Changes to a nanobody designed against the Hpt protein from Pseudodesulfovibrio

The target was the Hpt protein from Pseudodesulfovibrio.

Target sequence: MKRFQVMIDADLQPILPRYFEIRWEELRQMEEAAGKGDGEMLRTLGHRLKGTGSSYGFRRLTELGAAIEDAGQAVDIKGAAGLIAEVRQYLEHVDIIFGSQD

Starting nanobody, numbered sequentially along its chain: EVQLVESGGGLVQAGGSLRLFCAASGFTFDDKLIAWLRQAPGKRREWVALINANGETEYAKSVKDRFTISRDNAKNTVSLQMNSLKPEDTAIYFCAKLMTVGDSSYLSWGQGTQVTVSS

All structures and effects on binding described here were predicted by computation, and none was measured.

Round 1 changed the binder from L to H at position 33 and from S to Y at position 105, for a large predicted loss. L33, in CDR1, had rested against target S55 and Y56, while S105, in CDR3, had formed main-chain hydrogen bonds with the target strand at M7 and D9. The variant could not be placed reliably on the target, and the effects of the two changes could not be separated.

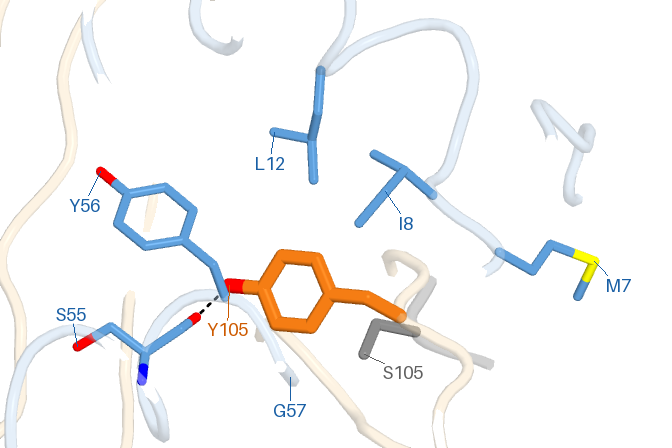
The binder change S to Y at position 105, with the old side chain gray, the new one orange and target residues, including M7, I8 and Y56, blue. In every panel, a dashed line is a polar contact in that particular model; the text goes by what most predictions agree on, which may be fewer bonds.

In round 2, L to S at position 33 was inferior by the score to the starting design. The serine touched target S55 and hydrogen-bonded to its backbone and side chain, but lacked the leucine's contact with target Y56. The new polar bonds apparently did not make up for nonpolar packing against the aromatic ring.

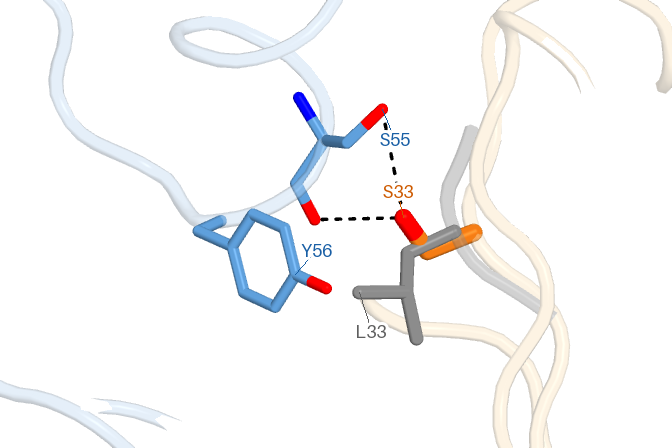
L to S at position 33, beside target S55 and Y56.

Round 3 combined L to N at position 33 with S to F at position 105 and was predicted to destabilize the complex greatly. No dependable binding geometry emerged. Asparagine may have been a poor partner for target Y56, or phenylalanine may have crowded the backbone pairing with target M7 and D9.

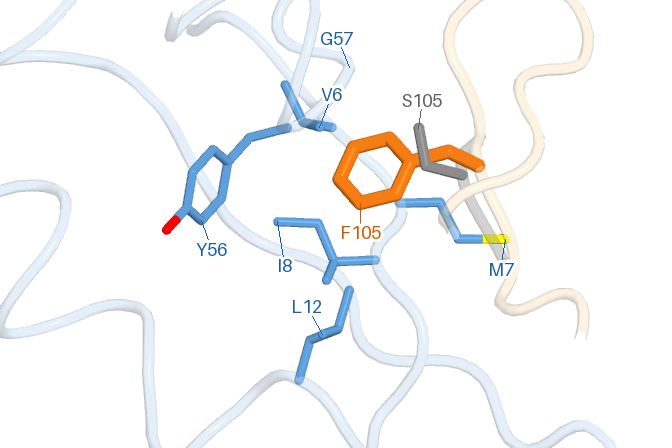
S to F at position 105, with target M7, I8, L12 and Y56.

Round 4, K to G at position 32, gave a large predicted gain and became the best design so far. The CDR1 lysine had only grazed target S54 and S55, and the glycine only grazed S55, so the contacts did not explain the gain. Glycine may have allowed a more favorable loop shape, or removing a long, positively charged side chain may have helped.

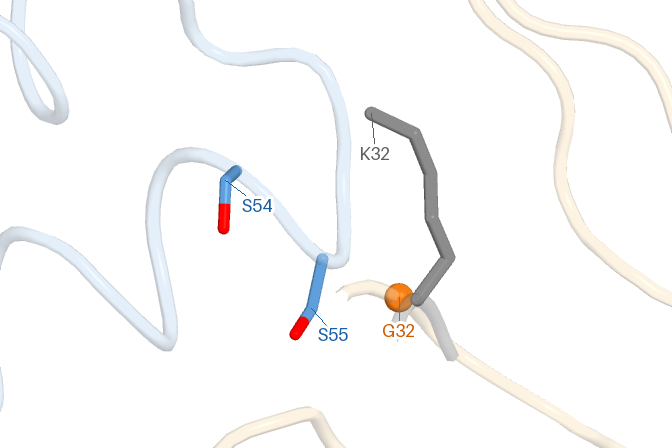
K to G at position 32, near target S54 and S55.

Round 5 introduced E to K at position 58 and L to N at position 107, and was far inferior by the score to the best design so far. Binder E58 had formed a salt bridge with target R18, and binder L107 had lain against target D9 and L12. The variant's placement was uncertain. Putting a positive charge near an arginine and a polar amide near a leucine could each have contributed.

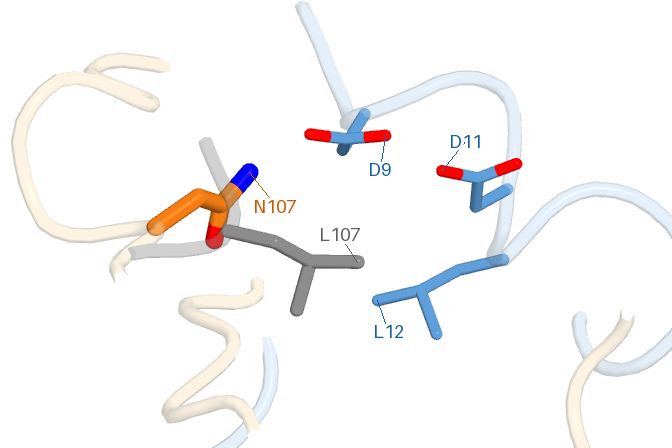
L to N at position 107, overlaid on the earlier design's pose, with target D9, D11 and L12.

In round 6, N to D at position 54 and L to F at position 107 brought a large predicted loss. N54, in CDR2, had hydrogen-bonded to the backbone of target R48 and touched G51, whereas the aspartate scarcely reached target H47 and R48. Binder A53 also lost contact with G51. F107 kept the leucine's contacts and added target D11, so the visible losses lay in CDR2, although neither change was tested alone here.

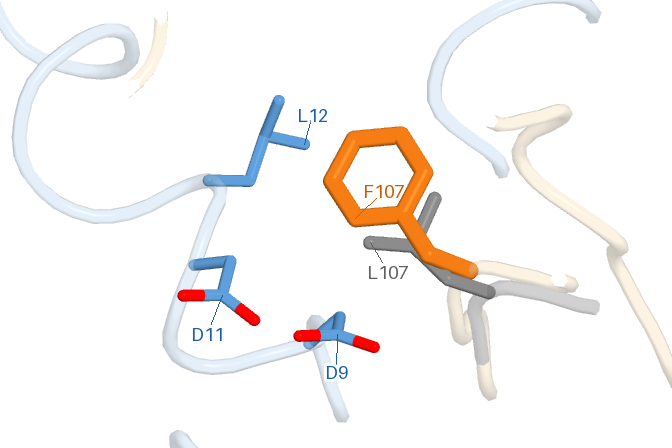
L to F at position 107, with target D9, D11 and L12.

Round 7 paired L to I at position 50 with N to T at position 54, which was predicted to destabilize the complex. Isoleucine met target I15 as leucine had. Threonine lay against target R48, G51 and T52 but lacked the hydrogen bond to the R48 backbone. That loss may have outweighed both the added packing and a new salt bridge between binder E56 and target R23.

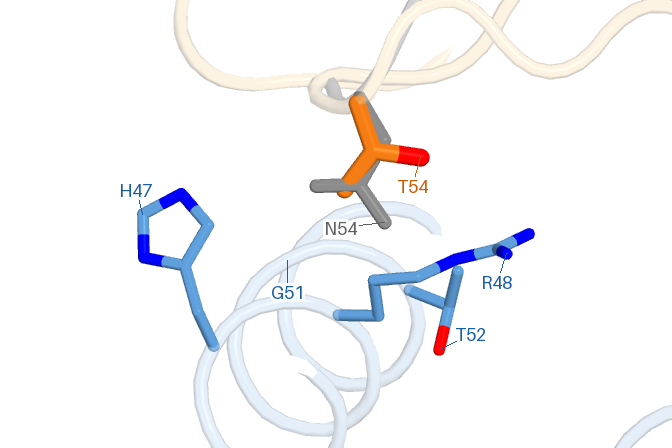
N to T at position 54, with target H47, R48, G51 and T52.

Round 8 tested S to W at position 104 and Y to N at position 106, and the result was far inferior by the score. Both original CDR3 residues had touched target M7, and Y106 had also reached target S100 and Q101. No trustworthy arrangement of the complex was found. Added bulk beside the paired strand and removal of the aromatic ring were both plausible causes.

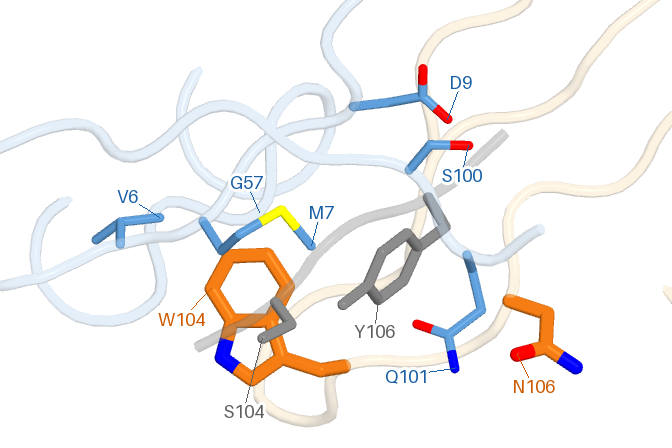
S to W at position 104 and Y to N at position 106, overlaid on the earlier design's pose, with target M7, S100 and Q101.

In round 9, the single change N to F at position 52 produced a large predicted loss. The asparagine had made only marginal contact with target T52 and S55, yet with phenylalanine the binder no longer had a well-defined position. This suggested that there was little room for a large ring, even though the original residue contributed few contacts.

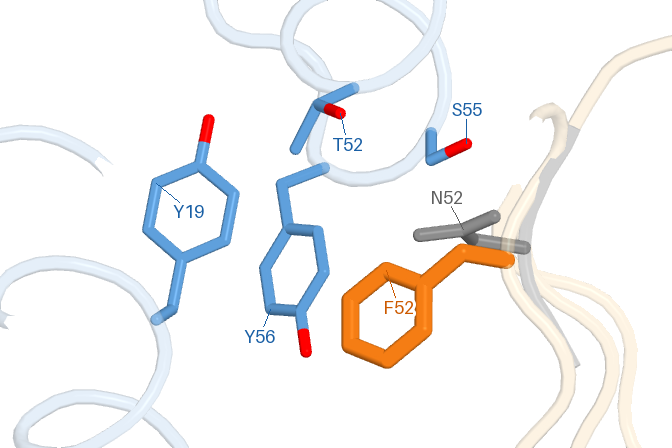
N to F at position 52, with target Y19, T52, S55 and Y56.

Round 10 made two changes, G to R at position 32 and N to L at position 52, and was inferior by the score. R32 hydrogen-bonded to the backbone of target S54, L52 packed against target S55 and Y56, and binder D31 and L33 gained backbone hydrogen bonds with S55. However, binder A53 and N54 both lost contact with target G51, and N54 lost its bond to target R48. The new contacts around S55 seemed to come at the expense of CDR2's fit along the helix.

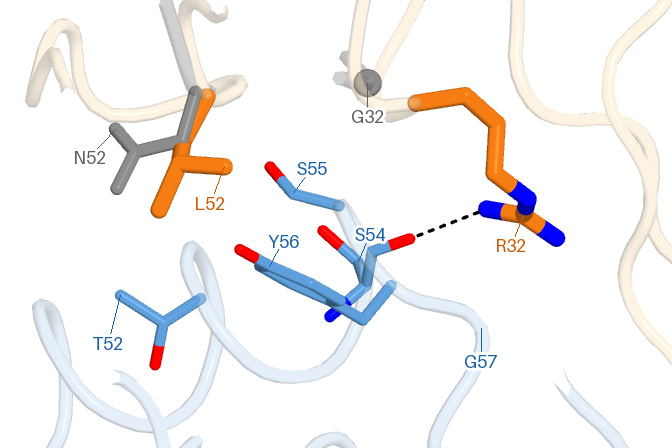
G to R at position 32 and N to L at position 52, with target T52, S54, S55 and Y56.

The changes in round 11, D to N at position 31 and L to V at position 107, were predicted to destabilize the complex strongly. Binder D31 had only brushed target S54, while L107 had packed against target D9 and L12. The shorter valine may have filled that space poorly, but the modelled complex was too uncertain to show this, and a role for position 31 remained possible.

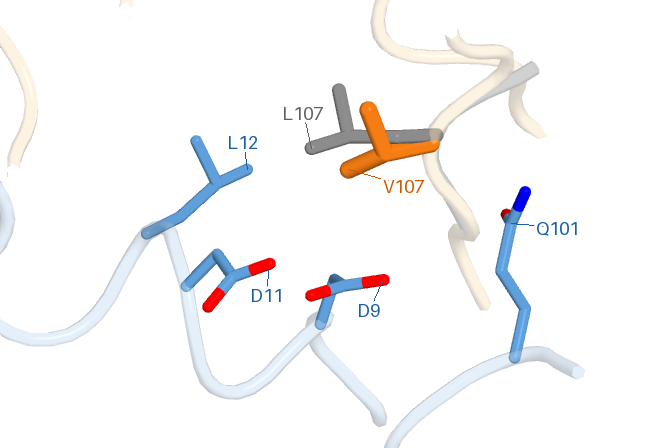
L to V at position 107, with target D9, D11, L12 and Q101.

Round 12 joined N to R at position 52 with S to M at position 105, for a large predicted loss. Both changes put long side chains in place of small ones, the first near target T52 and S55 and the second where the binder backbone paired with target M7 and D9. Crowding at either site was possible, but no reliable new contacts could be assigned.

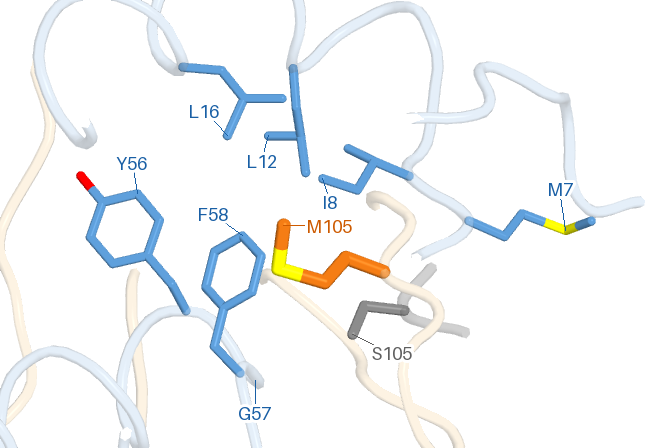
S to M at position 105, with target M7, I8, L12, L16 and F58.

Round 13 tested N to D at position 54 alone and was far inferior by the score. The aspartate still touched target G51, but the hydrogen bond to the target R48 backbone disappeared, as did the contact of binder A53 with G51. An asparagine amide can donate a hydrogen bond to a backbone carbonyl, whereas a charged aspartate cannot, and its charge was probably costly against this part of the helix. This change could therefore have accounted for round 6, leaving the effect of F107 unresolved.

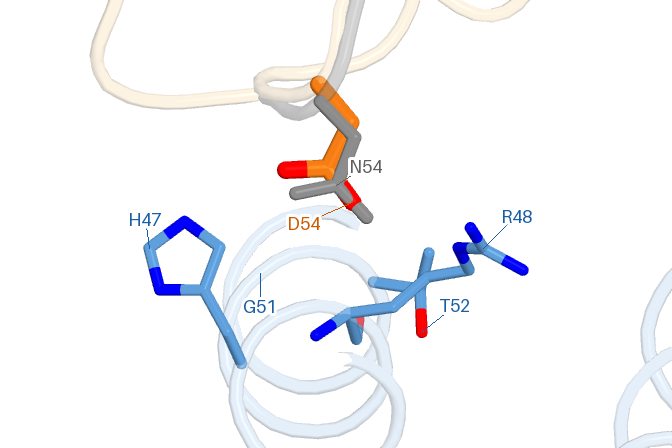
N to D at position 54, with target H47, R48, G51 and T52.

In round 14, S to V at position 105 and Y to W at position 106 gave a large predicted loss. V105 kept the main-chain bonds to target M7 and D9 and added contacts with target I8 and G57. W106 retained the tyrosine's partners and added target D9 and G99, while binder A53 lost contact with target G51. These mostly added contacts did not explain the outcome.

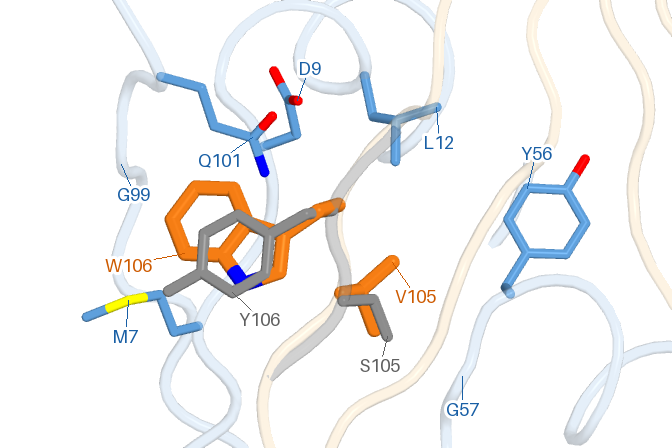
S to V at position 105 and Y to W at position 106, with target M7, D9, G57, G99 and Q101.

Round 15 combined L to I at position 50 with N to L at position 54. The pair was predicted to stabilize the complex, and both changes were carried forward. I50 kept the contact with target I15, and L54 lay against target R48 and G51 without the former hydrogen bond. Binder A53 again lost contact with G51, so that contact was evidently dispensable. This variant differed from that of round 7 only at position 54, where leucine was thus favored over threonine, perhaps because its larger nonpolar surface better replaced the hydrogen bond.

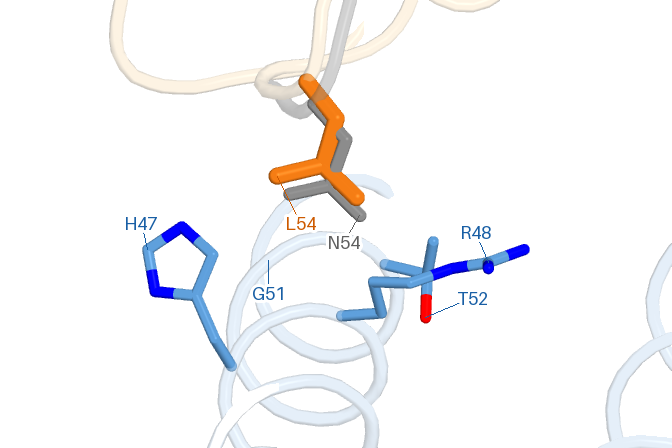
N to L at position 54, with target H47, R48, G51 and T52.

Round 16 added I to T at position 34 and N to D at position 52. The variant was superior by the score and became the best design so far. Neither residue at position 34 had a steady contact with the target, and D52, like the asparagine, only skimmed target T52 and S55. The contacts offered no explanation, and neither change could be credited alone.

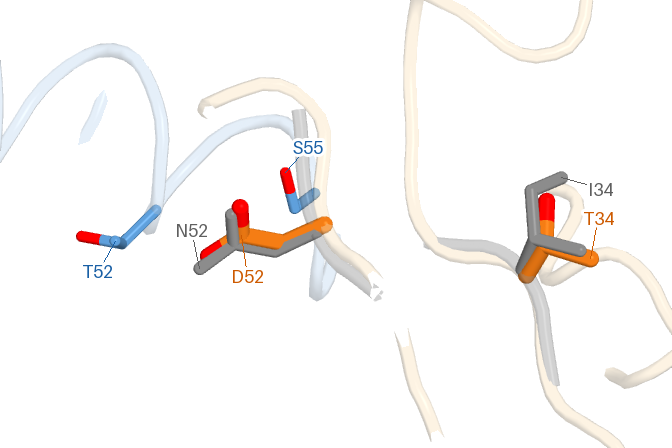
I to T at position 34 and N to D at position 52, with target T52 and S55.

In round 17, L to Y at position 33 and S to I at position 105 were predicted to destabilize the complex severely. The binder could not be positioned with confidence. As in rounds 1 and 3, the changes may have disturbed the packing against target S55 and Y56, the backbone pairing with target M7 and D9, or both.

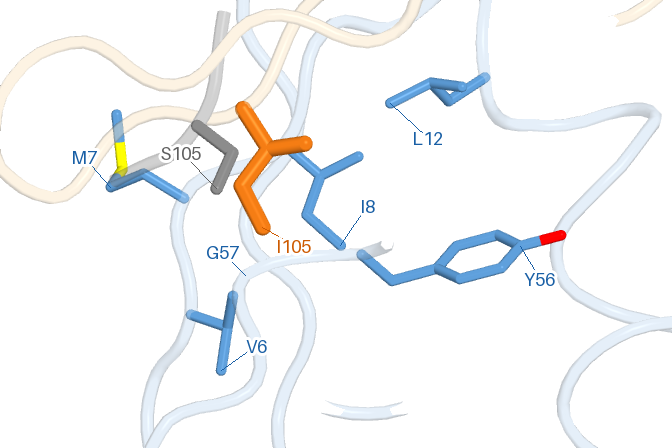
S to I at position 105, with target M7, I8, L12 and Y56.

Round 18, D to N at position 103, left predicted binding essentially unchanged and was not carried forward. The asparagine kept the main-chain hydrogen bond with target M7 but lost the salt bridge with target R59. That salt bridge therefore appeared to contribute little, as can happen when water competes for a charged pair.

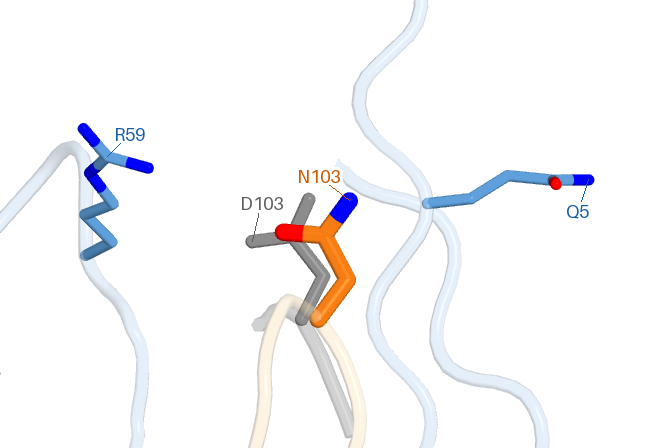
D to N at position 103, with target Q5 and R59.

Round 19 brought S to Y at position 104 and S to D at position 105, with a large predicted loss. Binder S104 had been in faint contact with target M7, and S105 had paired with the backbone of M7 and D9. The variant yielded no credible binding arrangement. Bulk at position 104 or charge at position 105 may have disrupted the pairing.

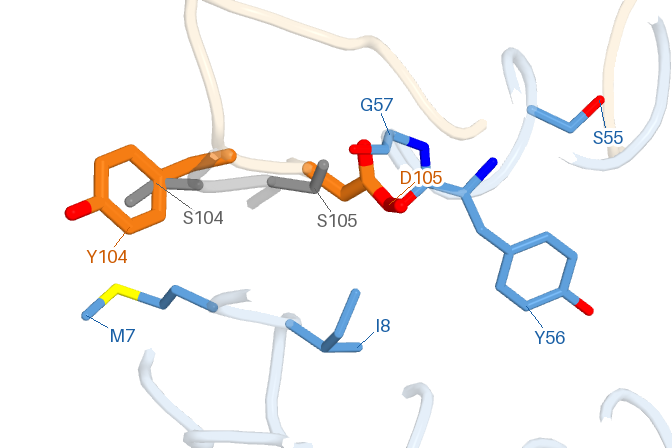
S to Y at position 104 and S to D at position 105, with target M7, I8, Y56 and G57.

The best design overall came from round 16. It carried K to G at position 32, I to T at position 34, L to I at position 50, N to D at position 52 and N to L at position 54. It was far superior by the score to the starting design, and its interface was predicted with confidence.

Final sequence: EVQLVESGGGLVQAGGSLRLFCAASGFTFDDGLTAWLRQAPGKRREWVAIIDALGETEYAKSVKDRFTISRDNAKNTVSLQMNSLKPEDTAIYFCAKLMTVGDSSYLSWGQGTQVTVSS

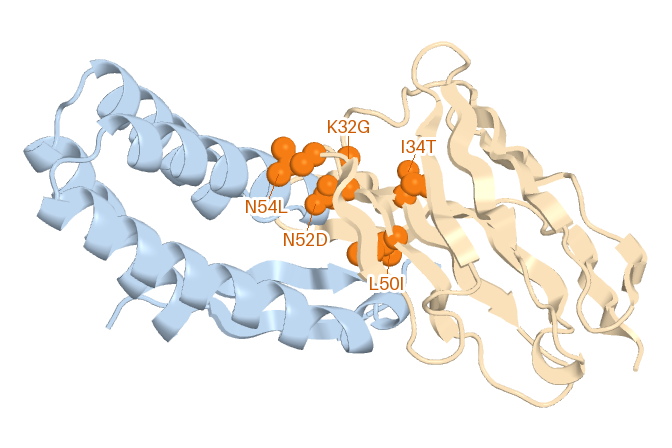
The whole final complex, with the target pale blue, the binder pale orange and the side chains that differ from the start as orange spheres.

Overall, the predictions favored a binder whose CDR3 backbone, at positions 103, 105 and 107, hydrogen-bonded to target M7 and D9 while nonpolar side chains covered the target helices. Binder L33 met target S55 and Y56, L98 and L107 met target L12, W47 and I50 met target I15, and L54 met target R48 and G51. Salt bridges joined binder R45, E56 and E58 to target D11, R48 and R18, respectively, although none of these was tested alone. The clearest preferences were glycine over lysine at position 32, leucine over serine at position 33, and leucine over threonine at position 54. Position 103 accepted aspartate or asparagine.

The predictions argued against aspartate at position 54 and phenylalanine at position 52, where compact polar residues appeared in the better designs. On the weaker evidence of paired changes, they also favored keeping serine at positions 104 and 105, tyrosine at 106, leucine at 107 and glutamate at 58. Additional contacts or hydrogen bonds were not in themselves a reliable sign of a predicted gain.